# Reshaping a minibinder against flavodoxin

The target, a flavodoxin from the Terrabacteria group: MKVAIVYYSQHHGNTKKVLDAIKELGDVKLINVDECEKADLKAYDLIGFASGTYAGKFSEKIIEFAGNNLPSNKGVFLINTYGLIRAGTKELEKMIKDKSCRLLGIYGCKGYVTFGPLKLIGGLAKGHPDENDLKGAREFFQEILHMNRGA

The starting binder, 70 residues long: SLERMREFMAFAERSLDRAAAINPDGDDLIALLLRLIADSKARYGEEDPELARFLDGLANDYRTGEAFAD

Computed backbone of the complex, before any changes:
């Protein structure tokens, strides 16, 4: 089973930390949207999209990349890190449905944030993603692999 | 004051976590946060202008897309 996870991760690297933990489980191709405008996602059986949260949404770079590159008839999963409010998924869900893909699951966990006035109080969710968050991400990914294999 | 800023964030986090367990829609959760901000400003904003500026900044970041977690 060939797996790719397309991601955007900046600032404190919360999302990348989660993806590095998942990559320990097997042969997973991590595709950074900042390094790649296009990718042949048809080559993969299972496709993930991952980013932090930007005013209640996934990164615009992830949404745009998915709109331009998501192939038809694939298993898809989402990964989100958030400080206070998790990302809504409506845009990505519509794209997934429009391409006859299967949304197999969504994983989210807290991540350290220091935007704007939060710096005055030392940020939110300091220490996150923590080991329990990473364990949860690995368990989530194992379940996604099982679901896609049994489809 | 920093004390009130931290108290607001702890209260907001608890409120948002509870609401998310019922309805995890991001737009609804942002709307809840903005209501909590307005209520805190109404209650404490005149006597604690530092808190009011903190809350204004927080609201603005959620409105303009400058609120990011990564």
């Amino acid at each position: 089973m060939k797996v790719a996870i397309v991601y955007y991760s900046q600032h404190h690297g919360n999302t990348k930390k989660v993806l590095d933990a998942i990559k320990e489980l097997g042969d997973v191709k991590l595709i950074n949207v900042d390094e790649c405008e296009k990718a042949d996602l048809k080559a993969y059986d299972l496709i993930g999209f991952a980013s932090g949260t930007y005013a209640g949404k996934f990164s615009e770079k992830i949404i745009e990349f998915a709109g331009n590159n998501l192939p038809s008839n694939k298993g898809v999963f989402l990964i989100n890190t958030y400080g206070l409010i998790r990302a809504g998924t409506k845009e990505l869900e519509k794209m997934i449905k429009d391409k006859s893909c299967r949304l197999l699951g969504i994983y989210g966990c807290k991540g350290y944030v220091t935007f704007g006035p939060l710096k005055l109080i030392g940020g939110l969710a300091k220490g996150h993603p923590d080991e329990n968050d990473l364990k949860g991400a690995r368990e989530f990914f194992q379940e996604i692999l099982h679901m896609n294999r049994g489809a | 004051s920093l004390e009130r800023m931290r108290e607001f964030m702890a209260f907001a986090e608890r409120s948002l976590d509870r609401a998310a367990a019922i309805n995890p829609d991001g737009d609804d959760l942002i709307a809840l946060l903005l209501r909590l901000i307005a209520d805190s400003k109404a209650r404490y904003g005149e006597e604690d202008p530092e808190l009011a500026r903190f809350l204004d900044g927080l609201a603005n970041d959620y409105r303009t897309g400058e609120a990011f977690a990564d």

The site combined two greasy patches with a polar pocket. Target L84 and I85 formed one patch, and F115, P117, L118 and I121 the other. The binder's three helices covered both, with salt bridges to target K90 and K110 at the edges, while its tail reached past target T53 into the pocket running from S9 to T15.

All structures and all shifts in binding described here came from computation, and none was checked by experiment. Each step was compared with the reference, meaning the best design up to that point.

## Step 1: D25E+Y62D

D25E+Y62D was predicted to be harmful and was dropped. Binder Y62, in helix 3, had rested against target I85 and F115, whereas the short, charged aspartate found no lasting partner. In the binder's first loop, E25 still touched target K90 but lost the salt bridge. Either loss could have been responsible.

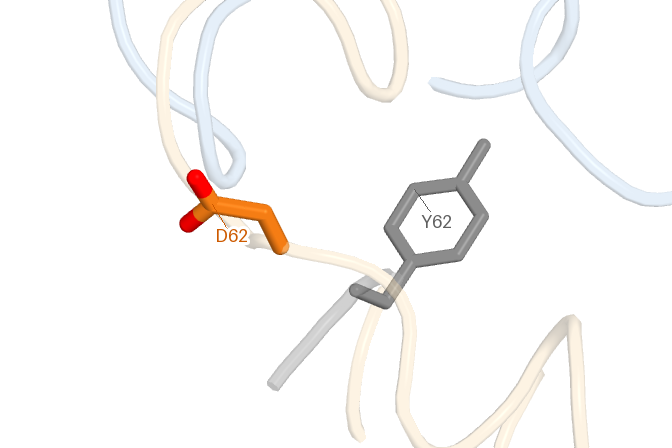
Y62D, with the old binder laid onto the new pose; close-ups show old side chains in gray, new ones in orange and any nearby target residues in blue. Dashes in these pictures mark polar contacts in a single prediction; the text follows the consensus of the predictions, so the two can differ.

## Step 2: P24A

P24A was predicted to be harmless but no improvement, so the reference stayed. Neither proline nor alanine at this loop position held a steady contact with the target, which probably left little to gain or lose.

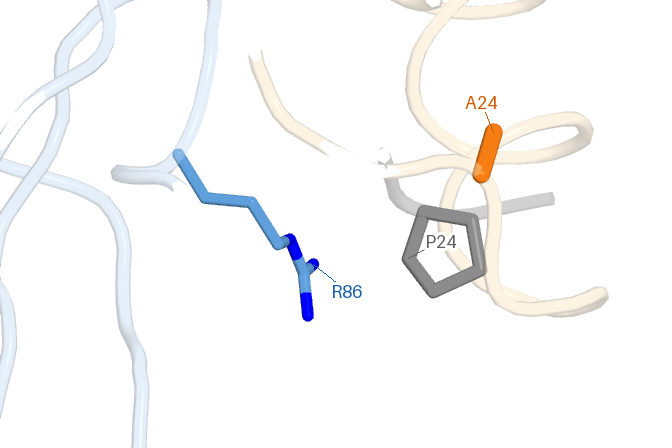
P24A beside target R86.

## Step 3: L2F

The prediction for L2F was neutral, and it was not kept. At the start of helix 1, leucine only grazed target L120 and I121, and the larger aromatic ring did no more.

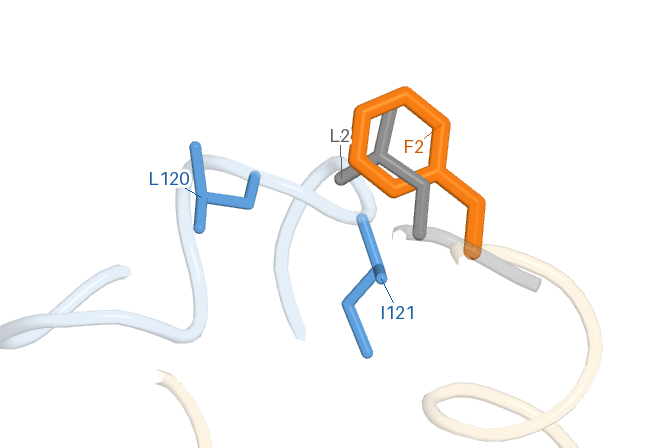
L2F with target L120 and I121.

## Step 4: F54M+A67R

F54M+A67R came out as harmless in the prediction, without replacing the reference. In helix 3, methionine kept the phenylalanine's contact with target P117 and traded L118 and I121 for L120. In the tail, R67 stayed against target F115, though backbone hydrogen bonds to target A55 and T53 disappeared. Preserving the greasy contacts may have been enough.

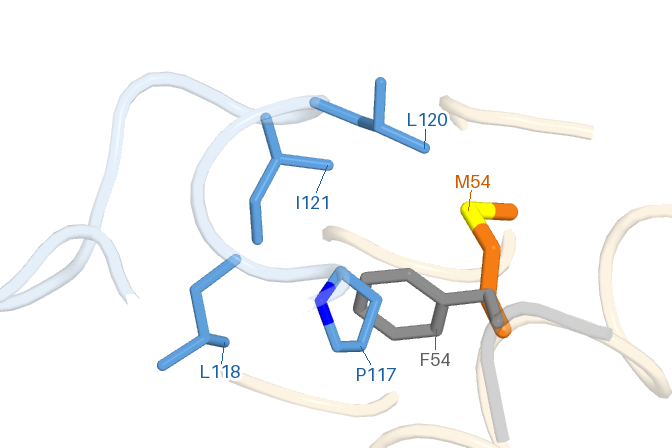
F54M among target P117, L118, L120 and I121.

## Step 5: M9E+D17G

M9E+D17G was predicted to be very harmful and was discarded. Binder M9 had nestled among target L84, L118, I121 and L124, and binder D17 had formed a salt bridge with target K110. The mutant could not be placed reliably on the target. Burying a charge, removing a salt bridge and loosening helix 1 with glycine were all plausible causes that this pair could not separate.

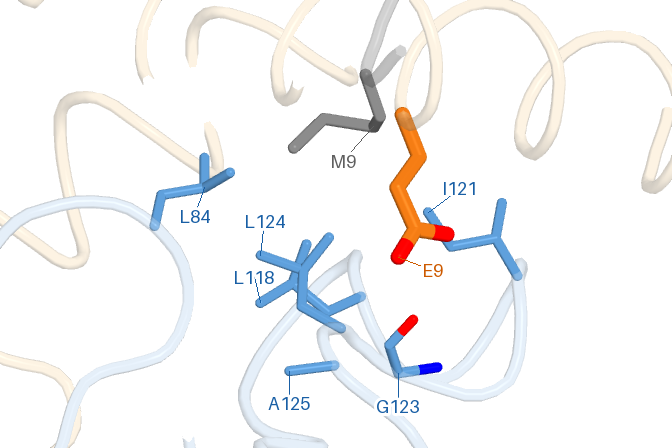
M9E with target residues including L84, L118, I121 and L124.

## Step 6: A67I

A67I made no appreciable difference to predicted binding and was left behind. The tail's alanine had touched target F115 and shared a backbone hydrogen bond with target A55. The branched isoleucine merely brushed that area, suggesting that these contacts were dispensable.

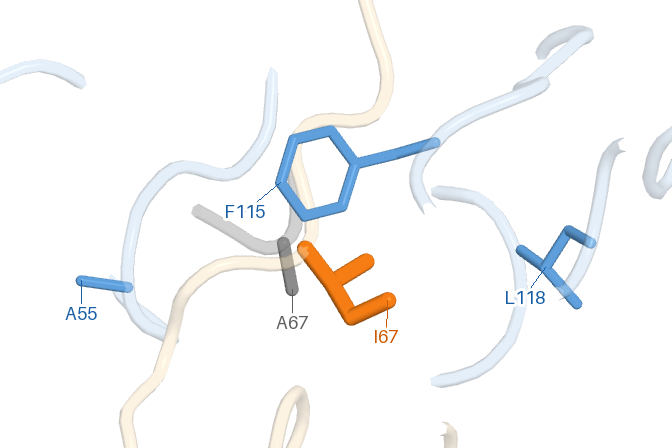
A67I near target A55, F115 and L118.

## Step 7: G26S

G26S was predicted to be helpful, and the mutant became the reference. At the start of helix 2, glycine had hardly reached target I85. Serine formed hydrogen bonds to the backbone of target R86 and G88. The gain probably came from its small hydroxyl, well suited to exposed loop backbone, and it arrived even though binder Y62 lost contact with target I85.

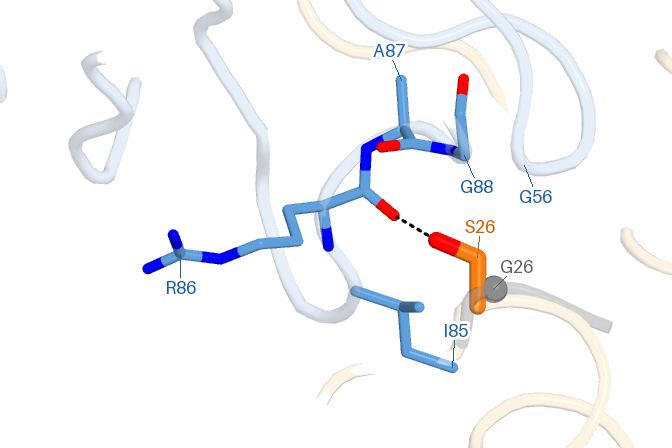
G26S with target G56, I85, R86, A87 and G88.

## Step 8: G65H+F68P

On the new reference, G65H+F68P was predicted to be harmless, with no gain to carry forward. Histidine settled against target A55, which glycine had only skimmed. Proline kept the phenylalanine's contacts with target H11 and Y54 and added F115, so the tail did not appear to need an aromatic ring there.

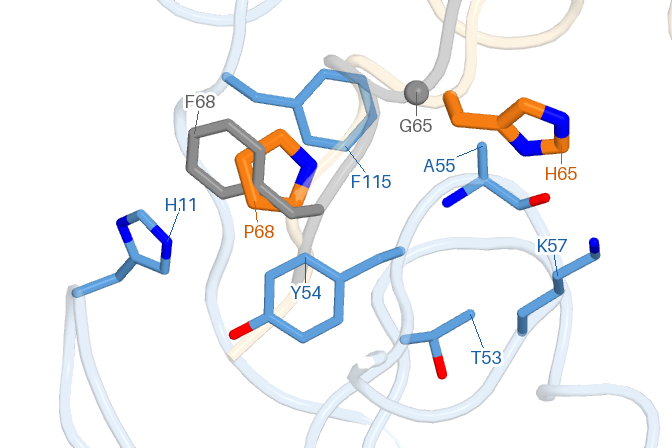
G65H+F68P with target residues including H11, Y54, A55 and F115.

## Step 9: A67R+F68L

Predicted binding stayed level with A67R+F68L, and the reference stood. R67 lost the alanine's hold on target A55 and F115, while L68 left target H11 and Y54 for K57. A new salt bridge from binder D27 to target K90 may have compensated, or this stretch of tail may have contributed little.

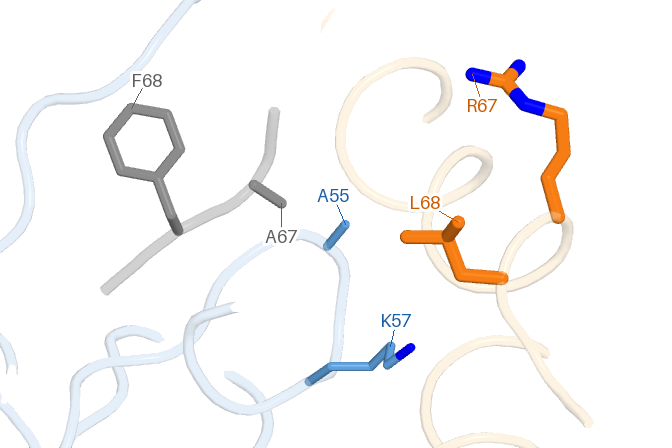
A67R+F68L with target A55 and K57, the old binder laid onto the new pose.

## Step 10: L29D+D70L

A harmful effect was predicted for L29D+D70L, which was dropped. The binder's terminal D70 had hydrogen-bonded to target S9 and T15 and to the backbone of Q10, H12 and T15. Leucine, whose side chain cannot accept hydrogen bonds, only grazed target H11. That lost network was a likely cause, although D29 in helix 2 also put a charge against the greasy target I85.

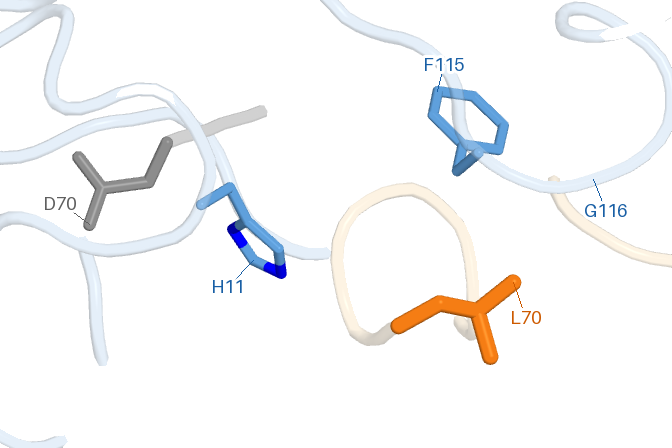
D70L with target H11, F115 and G116, the old binder overlaid on the new pose.

## Step 11: L29M+Y62F

L29M+Y62F was computed to be harmless, and neither mutation was retained. M29 covered target I85 as leucine had, and F62 kept target F115 while reaching L84 and I85. Unlike the aspartates tried at these positions, both preserved a nonpolar surface, which may explain the tolerance.

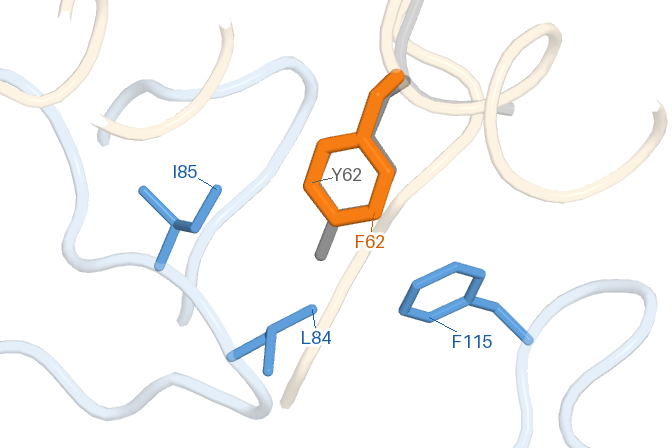
Y62F against target L84, I85 and F115.

## Step 12: P24A

P24A, now alongside S26, was again predicted to be neutral and was set aside. Where proline had no steady contact, the alanine's backbone hydrogen-bonded to target R86. Binder S26 lost its bond to target G88, however, so the changes may have cancelled.

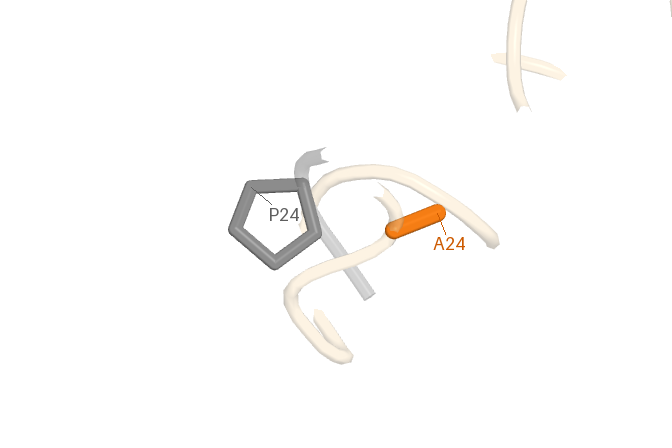
A close-up of P24A in the binder.

## Step 13: G57W

G57W was predicted to be harmless, but it did not displace the reference. Glycine in helix 3 had scarcely met target P117, whereas tryptophan spread over F115, P117 and L118. Binder M9 and L58 meanwhile lost target L118 and F115, respectively, so the ring perhaps redistributed packing more than it added any.

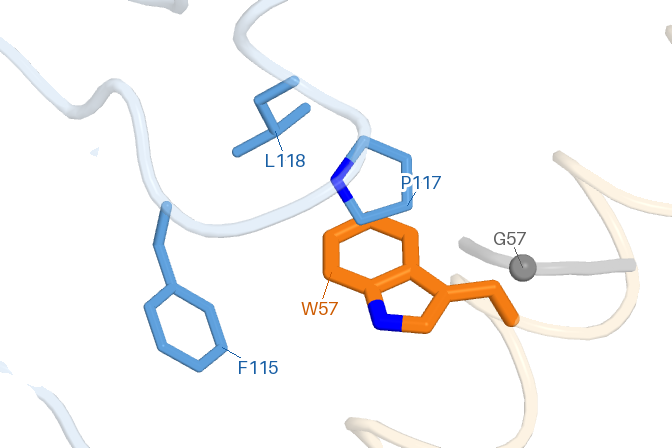
G57W over target F115, P117 and L118.

## Step 14: D61E

With D61E, predicted binding was essentially unchanged, and the aspartate stayed. The longer acid in helix 3 kept target F115 and also touched G116, apparently too modest an addition to matter.

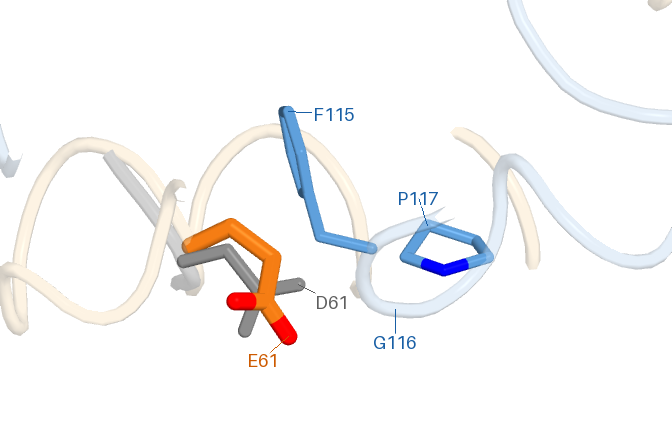
D61E beside target F115, G116 and P117.

## Step 15: G65A

The prediction for G65A was harmless without being helpful, so it was not adopted. Like glycine, alanine in this loop made only glancing contact with target A55.

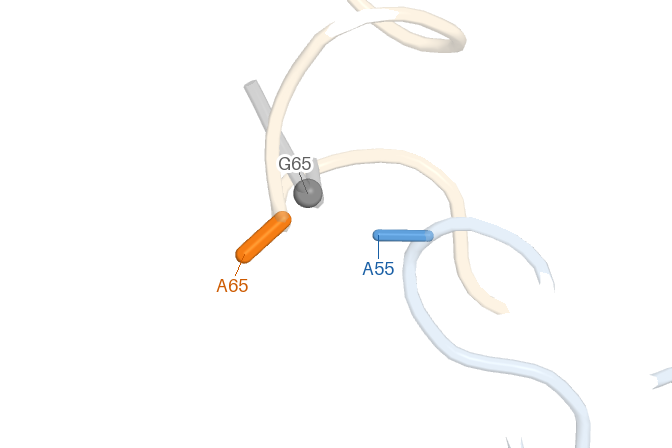
G65A near target A55.

## Step 16: L16Y+L58M

L16Y+L58M was predicted to be strongly harmful and was rejected. In helix 1, Y16 kept the leucine's contacts with target L84 and I85, and both touched R86 and hydrogen-bonded to its backbone. In helix 3, M58 kept target F115 and added P117 and L118.

Around them, binder D17 switched its salt bridge from target K110 to R86, binder S26 lost target G88, and binder L29 lost target I85. The bulky tyrosine may have disturbed the fit around this loop, but a role for methionine could not be excluded.

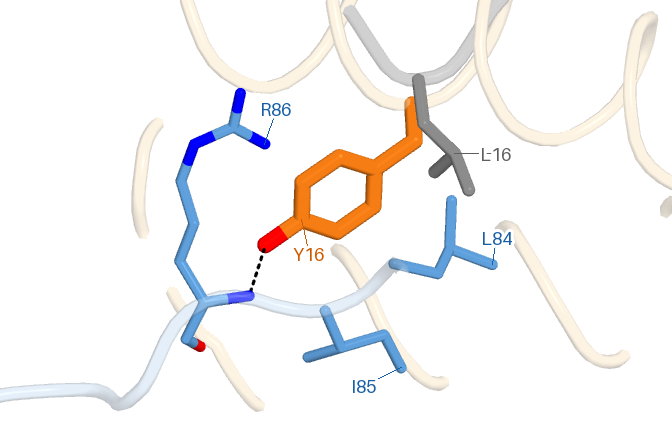
L16Y with target L84, I85 and R86.

## Step 17: P24A+F68E

P24A+F68E was predicted to be helpful, and both mutations entered the reference. Binder position 24 had no steady contact before or after. In the tail, E68 kept target Y54 but gave up H11.

Because P24A alone had been neutral on the same reference, F68E seemed to make the difference, at least with A24 present. Elsewhere, binder M9 gained target L84 and binder Y62 regained I85, but both had done so in step 12 too. The contacts did not explain the gain.

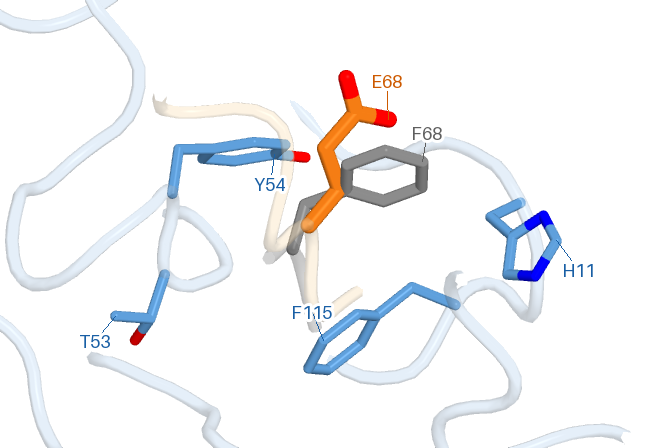
F68E with target H11, T53, Y54 and F115.

## Step 18: L2Y+L16I

A helpful effect was predicted for L2Y+L16I, and this helix 1 pair was kept. L2 had leaned on target L120, while Y2 only brushed L120 and I121. I16 covered target L84 and I85 just as leucine had. Farther away, the backbone of binder D70 gained a hydrogen bond to target N14, and binder M9 lost target L84. A subtle reseating was possible, but neither mutation could be credited alone.

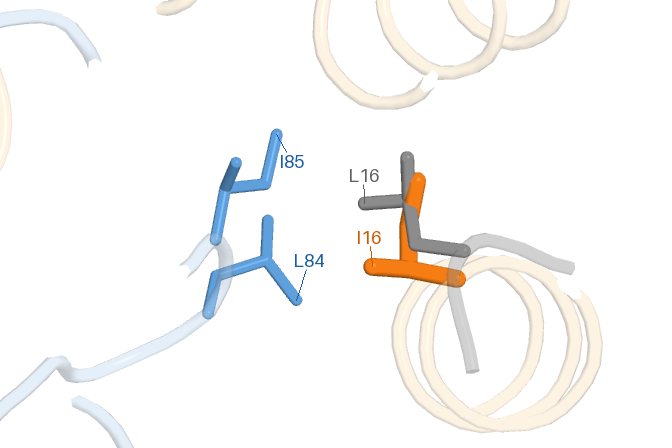
L16I against target L84 and I85.

## The final design: L2Y+L16I+P24A+G26S+F68E

The best design overall was the one from step 18: SYERMREFMAFAERSIDRAAAINADSDDLIALLLRLIADSKARYGEEDPELARFLDGLANDYRTGEAEAD

It was predicted to bind far better than the starting binder, and its interface was modelled with confidence. In this model, binder E68 hydrogen-bonded to the backbone of target G83, L84 and I85. That offered a possible reason for the glutamate's benefit, although the arrangement had not appeared in step 17. Binder S26 bonded to the backbone of target G56 and R86, and the backbones of binder A20 and A24 also engaged target R86.

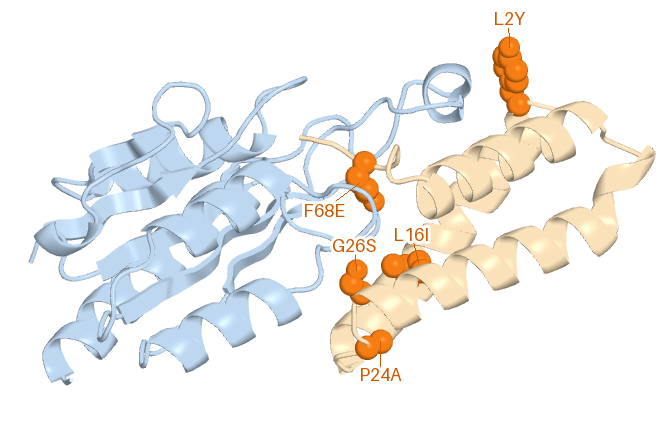
The final complex, with the target in pale blue, the binder in pale orange and the side chains that differ from the start as orange spheres.

## What this flavodoxin wants from a binder

The predictions favored nonpolar cover for both greasy patches. Binder I16, L29, I30 and L33 surrounded target L84 and I85, while binder M5, M9, F54, L58 and Y62 met the target stretch from F115 to L124. Like-for-like swaps at binder positions 29, 54 and 62 were tolerated, and binder acids at 13, 17 and 25 paired with the flanking target lysines.

They also favored polar groups that could reach the target's loop backbone: a small hydroxyl at binder position 26, glutamate at 68 and a terminal aspartate at 70.

The changes they disfavored all came in pairs, so each warning is tentative. Avoid acids at the binder's greasy positions 9, 29 and 62, the loss of D17 or D70, and tyrosine at 16 combined with methionine at 58. Larger side chains at binder positions 57, 61 and 65 touched more of the target without improving predicted binding, so added contact alone was a poor guide.